# Reading a nanobody interface, swap by swap

The target, an immunoglobulin-like domain-containing protein from Enterococcus: MYNGVESVVTEKEYTAIIEAKILTVDEYVPGTSTWVTGTYQGTLVEKVGLYINGEHIYSVPIDQADPPNFKYYRKGLLATDVVKVYIADKDDKELDQADVPIKQE

The starting nanobody (VHH): QVQLVESGGGLVQAGDSLRLSCAASGRTDDIVYMGWFRQAPGKERERVASIYIPEGSTDYADSVKGRFTISRDNAKRTLYLQMNTLKPEDTAVYYCAADDQYRGMYWGQGTQVTVSS

Predicted structure:
Amino acid sequence: MYNGVESVVTEKEYTAIIEAKILTVDEYVPGTSTWVTGTYQGTLVEKVGLYINGEHIYSVPIDQADPPNFKYYRKGLLATDVVKVYIADKDDKELDQADVPIKQE
Amino acid sequence: QVQLVESGGGLVQAGDSLRLSCAASGRTDDIVYMGWFRQAPGKERERVASIYIPEGSTDYADSVKGRFTISRDNAKRTLYLQMNTLKPEDTAVYYCAADDQYRGMYWGQGTQVTVSS
């Protein structure tokens, strides 16, 4: 761990080259959950969205004050739905996607 | 169901302002996303501005940043788009859209905005 000046520059440079990736996706519980949540990495990541049964759903901004967390408000997903979460840059270019685990009855 | 009705379009000159309104009716309590989209002749429909209601966050297309402002009046269930410094390339049919998270996106029928040079 360097002094504050060197550490800050190193972290900014490192985060500027960090590849975008979804790291975790929390289990969604039908009837209980209202958010699709998880964690990500990547300095270009600014938005999160869903695919529901193959349909691409609009992206929403990720809270930049709460890295590395993402959340997407969606209640009413069913155990029979096939859901993926994706992360995107400021221009809505998709950078990564992952399955959303949905609790089975 | 959710019904959306746009108003406020018209013919204006470059540099003018317009304010679009979108009145939402029906089962509006579950709406979590509202937005303005536009489609010019021969082009695909594009997002102009949107509000993600759970977090109150807004998002704008680069082409309208600093000129357009999206806002919502919760009490009247109305979405607005304030369009300042209009340009001929803003000419399009403007659509209001909403998502109630269960049935997908609802769309209005659109309102024409024409900006002459």

The site on the target combined aromatic and nonpolar residues (W35, Y58, V60, P61, Y73) with basic ones (K47, K71, R74, K75, K90) and acidic ones (D63, D91, D92). The binder met it with all three CDR loops and some framework. Numbering runs sequentially along each chain, without an antibody numbering scheme.

All structures and outcomes here were computed by comparing predicted complexes, and none was measured. Each step made swaps in the running best, which was initially the starting nanobody.

## 1. E55Y/D99E

The binder's E55, in CDR2, formed a salt bridge with target K71. Its D99, in CDR3, packed against and hydrogen-bonded to target Y58 while pairing with R74.

When modeled, E55Y/D99E appeared to impair binding, and it was dropped. No reliable placement of the binder emerged. Removing one charge and extending another could each have disturbed the fit, and this step could not separate them.

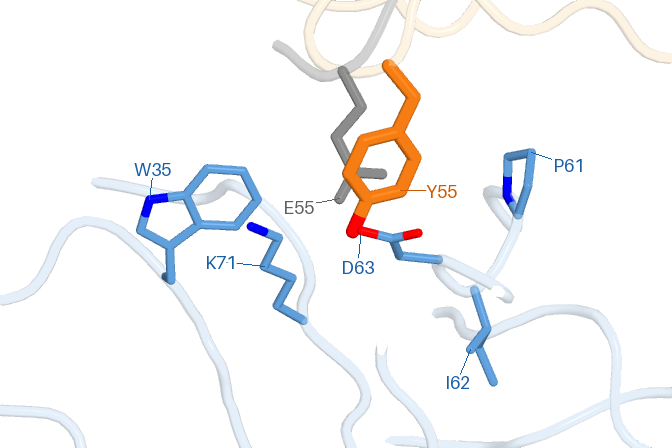
E55Y beside target W35, P61, D63 and K71, with the old side chain in gray, the new one in orange and target residues in blue. The close-ups each come from a single predicted structure, whose polar contacts are dashed; the text counts only contacts that most of the models share.

## 2. E55Q/S57F/Q101E

In the binder's CDR2, E55 paired with target K71 and S57 only grazed P61. In CDR3, Q101 lay against target R74 and K75, with hydrogen bonds involving the backbone.

This variant was predicted to be the stronger binder and became the running best. Q55 packed on target W35 and K71, F57 covered P61 and D63, and E101 lay against Y73 and K75, forming a salt bridge with the lysine. Binder D62 also gained a salt bridge to target K90, while binder Y102 left K75 and G76. Broader packing and new charge pairs plausibly helped, though no single swap could take the credit.

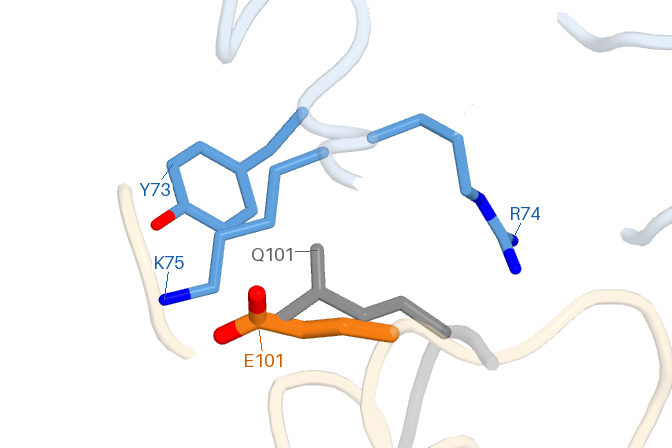
Q101E with target Y73, R74 and K75.

## 3. Y52N

The binder's Y52, in CDR2, packed on target V60 and Y73 and hydrogen-bonded to the Y73 backbone.

I'd call Y52N a predicted winner for binding, and it was carried forward. N52 kept only the V60 contact, so the contacts did not explain the gain. Perhaps the tyrosine ring had crowded its neighbors.

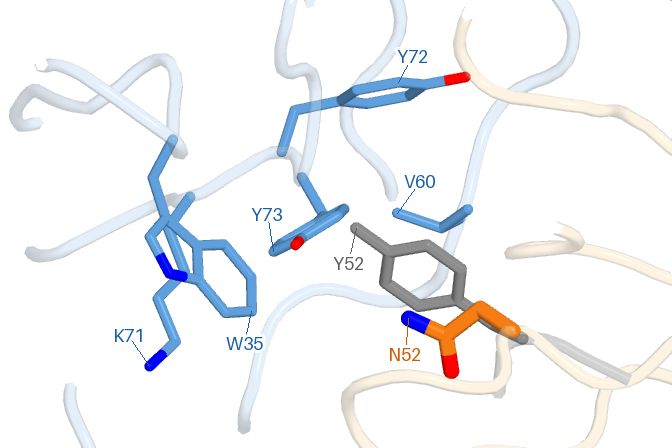
Y52N with target W35, V60 and Y73.

## 4. P54V/F57Y

Both swaps fell in CDR2, where binder P54 rested on target W35 and Y73, and F57 on P61 and D63.

Applied to this binder, the pair was predicted to be highly detrimental and was discarded. The binder shifted: V54 touched Y73 but not W35, and Y57 lay on V60 and P61. Binder E101 gained a hydrogen bond to target Y73, but binder N52 and D59 lost their packing on V60 and P61, respectively. Proline restrains a loop and stacks well on aromatic rings, so its loss may have mattered, as may the added hydroxyl at 57.

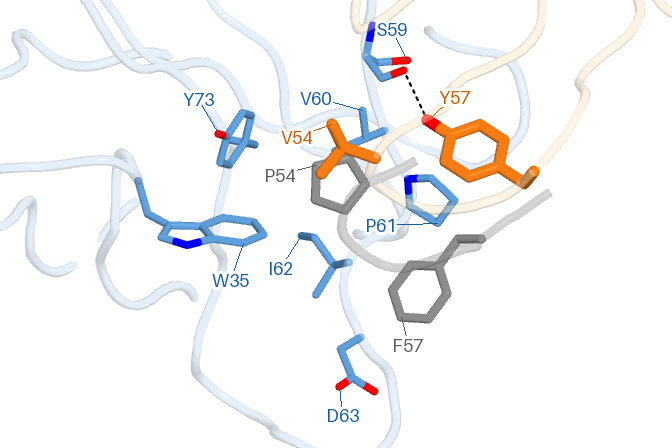
P54V and F57Y with target W35, V60, P61, D63 and Y73.

## 5. D99E

This swap lengthened the binder's D99, the partner of target Y58 and R74, by one methylene while keeping its charge.

Computed against the running best, the outcome was strongly negative for binding, and D99 stayed. The model could not place the variant with confidence. In these surroundings, the longer side chain may have held its carboxylate out of register.

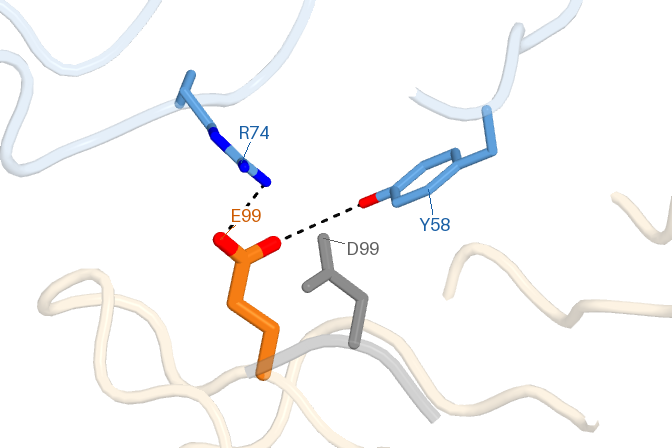
D99E with target Y58 and R74.

## 6. Q55I/D99Q

The binder's Q55 lay against target W35, and its D99 still engaged Y58 and R74.

With Q55I/D99Q, predicted binding deteriorated sharply, and neither swap was kept. No dependable complex was found. Neutral glutamine cannot form a salt bridge with R74, and branched isoleucine might have strained CDR2, so either could have been responsible.

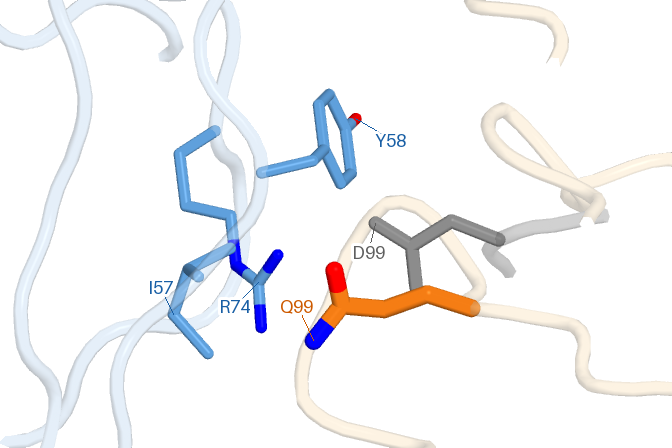
D99Q with target I57, Y58 and R74.

## 7. D99E/M105W

The binder's D99 and M105, both in CDR3, packed on target Y58. D99 also hydrogen-bonded to it and paired with R74.

In the model, D99E/M105W appeared to enhance binding, and both swaps joined the running best. E99 made the same contacts as D99, and W105 packed on Y58. Binder E101 gained a hydrogen bond to target Y73 but lost its packing on K75, and binder D62 lost its salt bridge to K90.

Only M105W distinguished this variant from that of step 5, so tryptophan made the difference when E99 was present. Its broad ring may have steadied Y58 enough to accommodate the longer acid. M105W was never tried with D99.

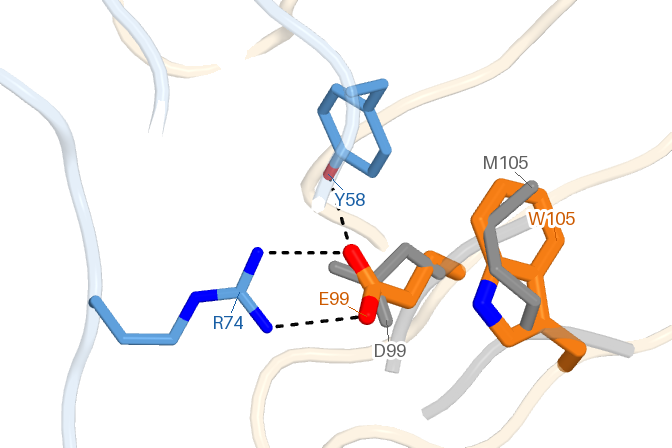
D99E and M105W with target Y58 and R74.

## 8. N52S

The binder's N52 touched target V60, and serine offered a shorter polar side chain there.

Built from the running best, the N52S variant was predicted to be much the weaker binder and was set aside. Its position on the target was uncertain. Serine may have been too small to reach V60, so step 3 did not simply mean that smaller was better.

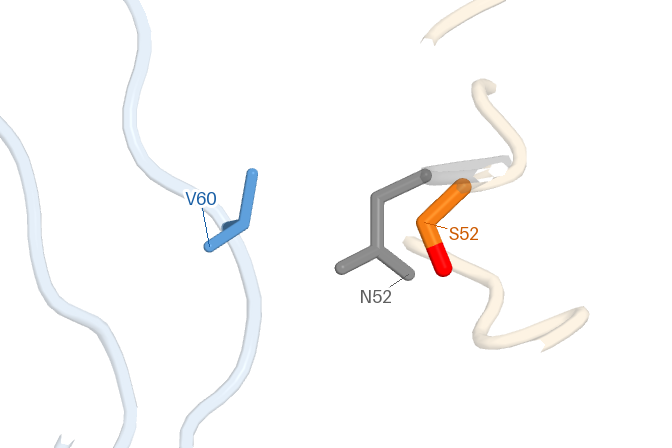
N52S, laid onto the earlier design's pose, with target V60.

## 9. Y33K

The binder's Y33, in CDR1, packed against target Y58. Lysine replaced its ring with a flexible, positively charged chain.

I'd call Y33K a heavy loser for predicted binding, and Y33 was retained. No convincing binding arrangement emerged. Lysine probably could not reproduce the flat surface that tyrosine offered Y58.

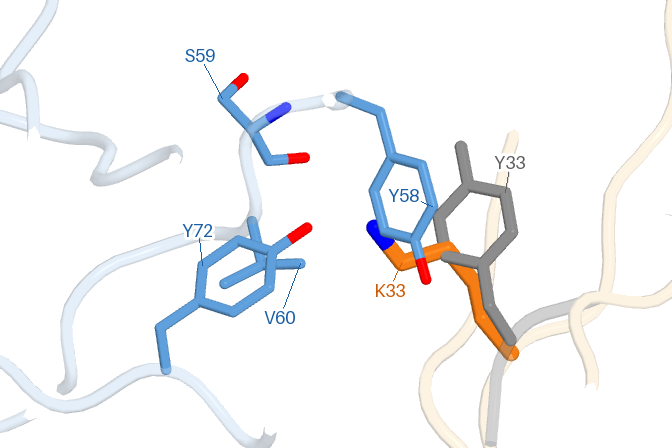
Y33K, laid onto the earlier design's pose, with target Y58, S59, V60 and Y72.

## 10. Y33T

Here the binder's Y33, against target Y58, became a small, uncharged threonine.

Y33T was predicted to be very detrimental to binding and was not kept. Again the model settled on no clear complex. Since a neutral residue also fared badly, loss of the ring was a likelier shared cause than lysine's charge.

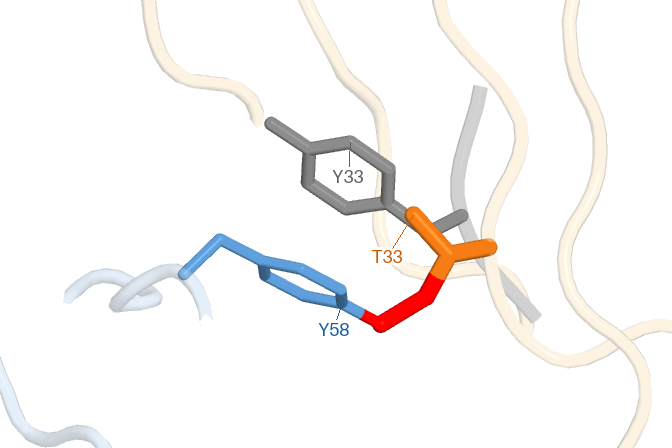
Y33T with target Y58.

## 11. Y33G/P54V/R103N

Binder Y33 packed on target Y58, and binder P54 on W35 and Y73. The binder's R103, in CDR3, only brushed target I52, R74, G76, L77 and D81.

The computed outcome was strongly negative, with no trustworthy placement, and the running best stood. Removing the side chain at 33 could have been enough, judging by steps 9 and 10, so little could be learned about the other swaps.

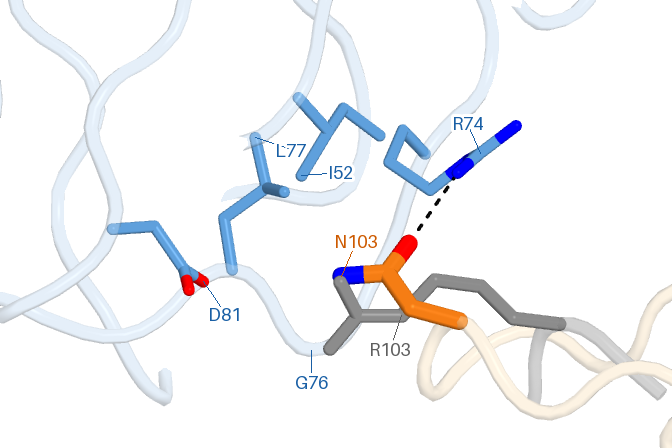
R103N with target I52, R74, G76, L77 and D81.

## 12. F57R/R103G

The binder's F57 covered target P61 and D63, while its R103 made glancing contact around target I52 and R74.

Predicted binding fell far below the running best, and the pair was rejected. The binder had no well-defined position. Arginine at 57 could in principle have paired with D63, but it gave up the ring on P61, and glycine at 103 may have loosened CDR3. Their effects could not be untangled.

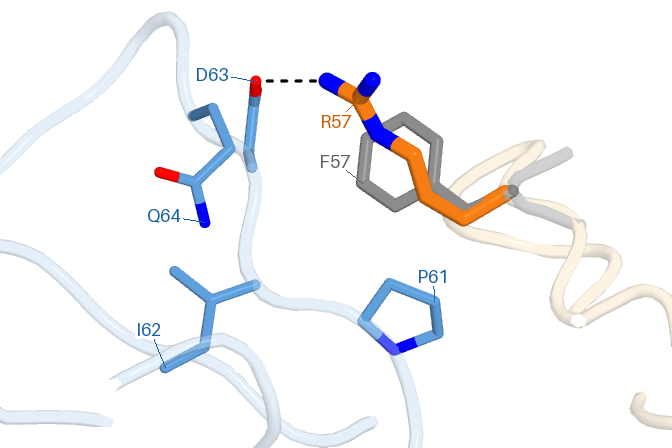
F57R with target P61, I62, D63 and Q64.

## 13. N52L

Leucine replaced the binder's N52 beside target V60, giving a nonpolar side chain of similar shape.

As modeled, N52L appeared to impair binding severely, so N52 stayed. No credible complex resulted, although leucine would seem a natural partner for valine. Asparagine's polar amide may have mattered, perhaps by supporting the shape of CDR2.

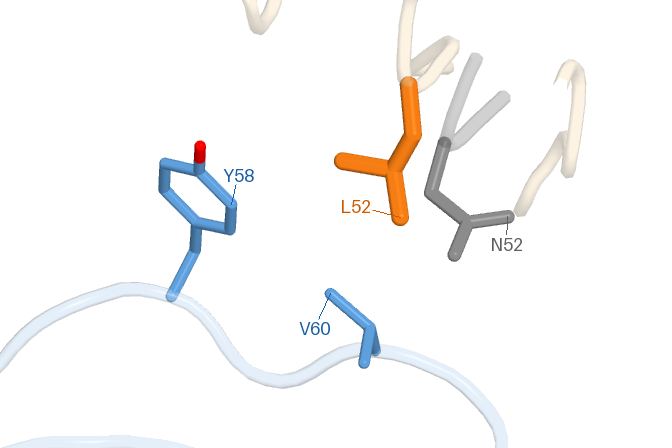
N52L with target Y58 and V60.

## 14. Y33H/N52Q

Binder Y33 lay on target Y58, and binder N52 on V60. Histidine offered a smaller ring, and glutamine a longer amide.

This variant was predicted to be by far the weaker binder and went no further. The model could not dock it reliably. Both positions may have needed a precise size as well as the right chemistry, though either swap alone might explain the result.

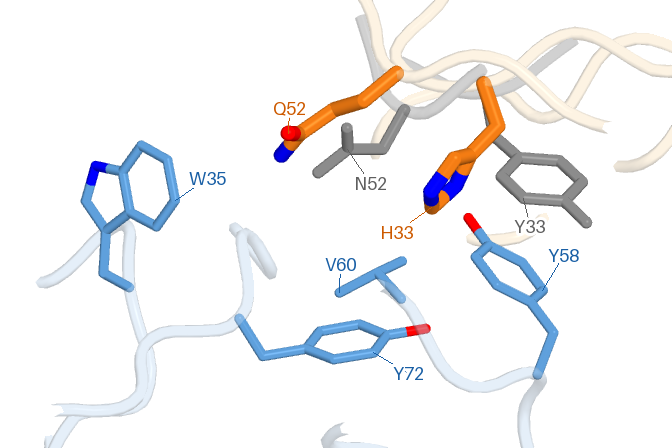
Y33H and N52Q, laid onto the earlier design's pose, with target W35, Y58, V60 and Y72.

## 15. V32N

The binder's V32, in CDR1, packed on target Y73. Asparagine made this position polar.

I'd call V32N a big loser for predicted binding, and it was dropped. With no dependable structure to inspect, the likely reason was that an amide, which is costly to bury, suited the Y73 ring less well than valine's methyl groups.

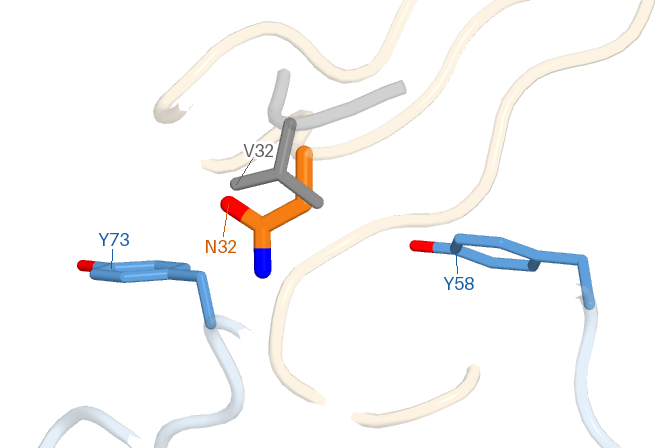
V32N with target Y58 and Y73.

## 16. Y33H/R103P

Binder Y33 packed against target Y58, and binder R103 skimmed the surface around target I52 and R74.

Together, these swaps were predicted to be highly detrimental and were discarded. The placement was again unresolved. Histidine may have covered Y58 poorly, and proline may have bent CDR3 unfavorably.

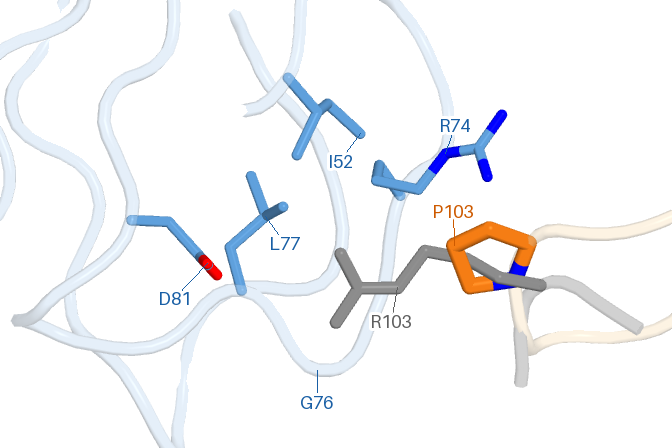
R103P, laid onto the earlier design's pose, with target I52, R74, G76, L77 and D81.

## 17. Y33H/Q55L/E101D

Binder Y33 touched target Y58, and binder Q55 touched W35 and K71. Binder E101 hydrogen-bonded to target Y73 and paired with K75.

Computed against the running best, the outcome was again strongly negative, and nothing was kept. No firm binding arrangement appeared. Aspartate may have been too short to reach both partners of E101. However, every variant containing Y33H had fared badly, making that swap a suspect even though it was never tested alone.

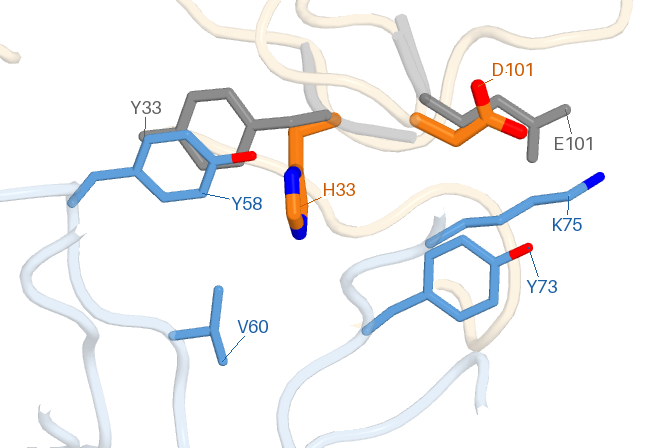
Y33H and E101D, laid onto the earlier design's pose, with target Y58, V60, Y73 and K75.

## 18. N52Y

This swap returned the binder's N52, against target V60, to the original tyrosine, now alongside E99 and W105.

Predicted binding deteriorated greatly, and N52 remained. Y52 packed on target V60 and regained its hydrogen bond to the Y73 backbone. Binder E101 gained packing on target K75, while binder D59 lost contact with P61. These changes hardly explained so large a drop, but the direction agreed with step 3: an extra hydrogen bond did not guarantee a better design.

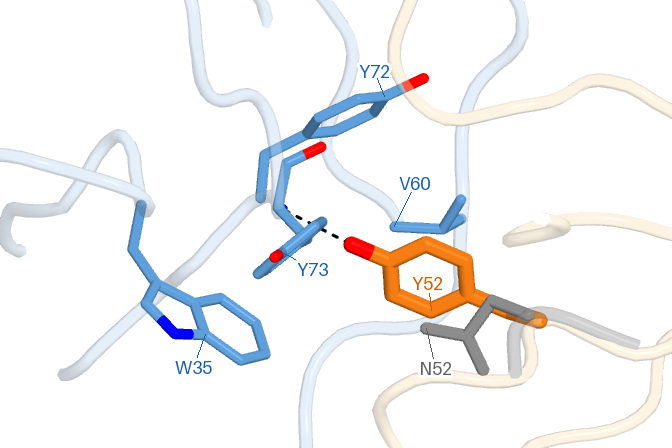
N52Y with target W35, V60, Y72 and Y73.

## 19. V32I

The binder's V32, on target Y73, gained one carbon while staying branched and nonpolar.

In the model, V32I appeared to enhance binding, and it was kept. I32 still packed on Y73, and binder E101 regained its packing on target K75. Together with step 15, this suggested that Y73 favored a nonpolar neighbor, with isoleucine filling the space better.

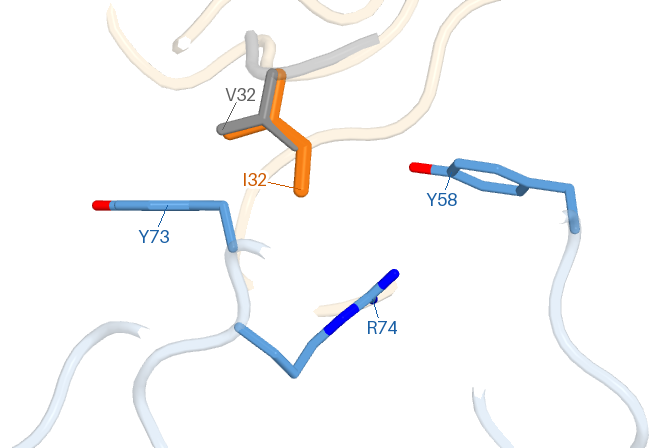
V32I with target Y58, Y73 and R74.

## What this target wants

The best design overall came from step 19: QVQLVESGGGLVQAGDSLRLSCAASGRTDDIIYMGWFRQAPGKERERVASINIPQGFTDYADSVKGRFTISRDNAKRTLYLQMNTLKPEDTAVYYCAAEDEYRGWYWGQGTQVTVSS

It carried V32I/Y52N/E55Q/S57F/D99E/Q101E/M105W. Its interface was modeled with confidence, and its predicted binding was far better than that of the start.

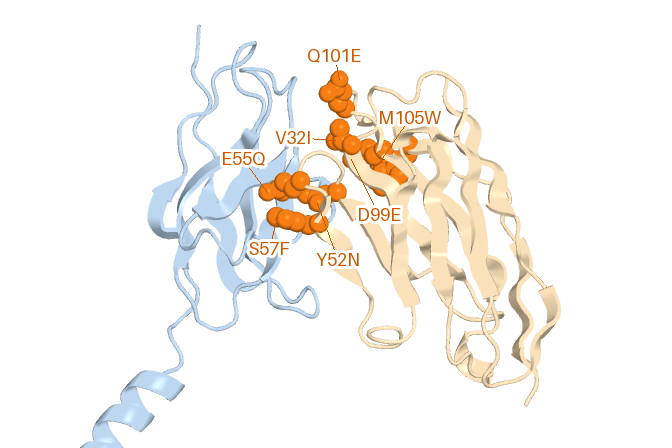
The whole final complex, with the target in pale blue, the binder in pale orange and side chains that differ from the start as orange spheres.

The predictions favor nonpolar packing around the target's exposed rings. Target Y58 was met by the binder's aromatic Y33 and W105, and target Y73 by its I32 and P54. Binder P54 and Q55 lay on target W35, and binder F57 on P61, although the swaps at those three positions were only tested in combination. Beside target V60, the predictions favor the compact, polar asparagine at binder position 52.

They also favor acids facing the target's basic residues: binder E99 with R74, E101 with K75, D59 with K47 and D62 with K90. The binder's R47 paired with target D92, and in the final model its R103 packed on target I52 and paired with target E55.

The predictions argue against giving up the tyrosine at binder position 33, making 32 polar, replacing N52 with serine, leucine or tyrosine, and lengthening the acid at 99 without tryptophan at 105.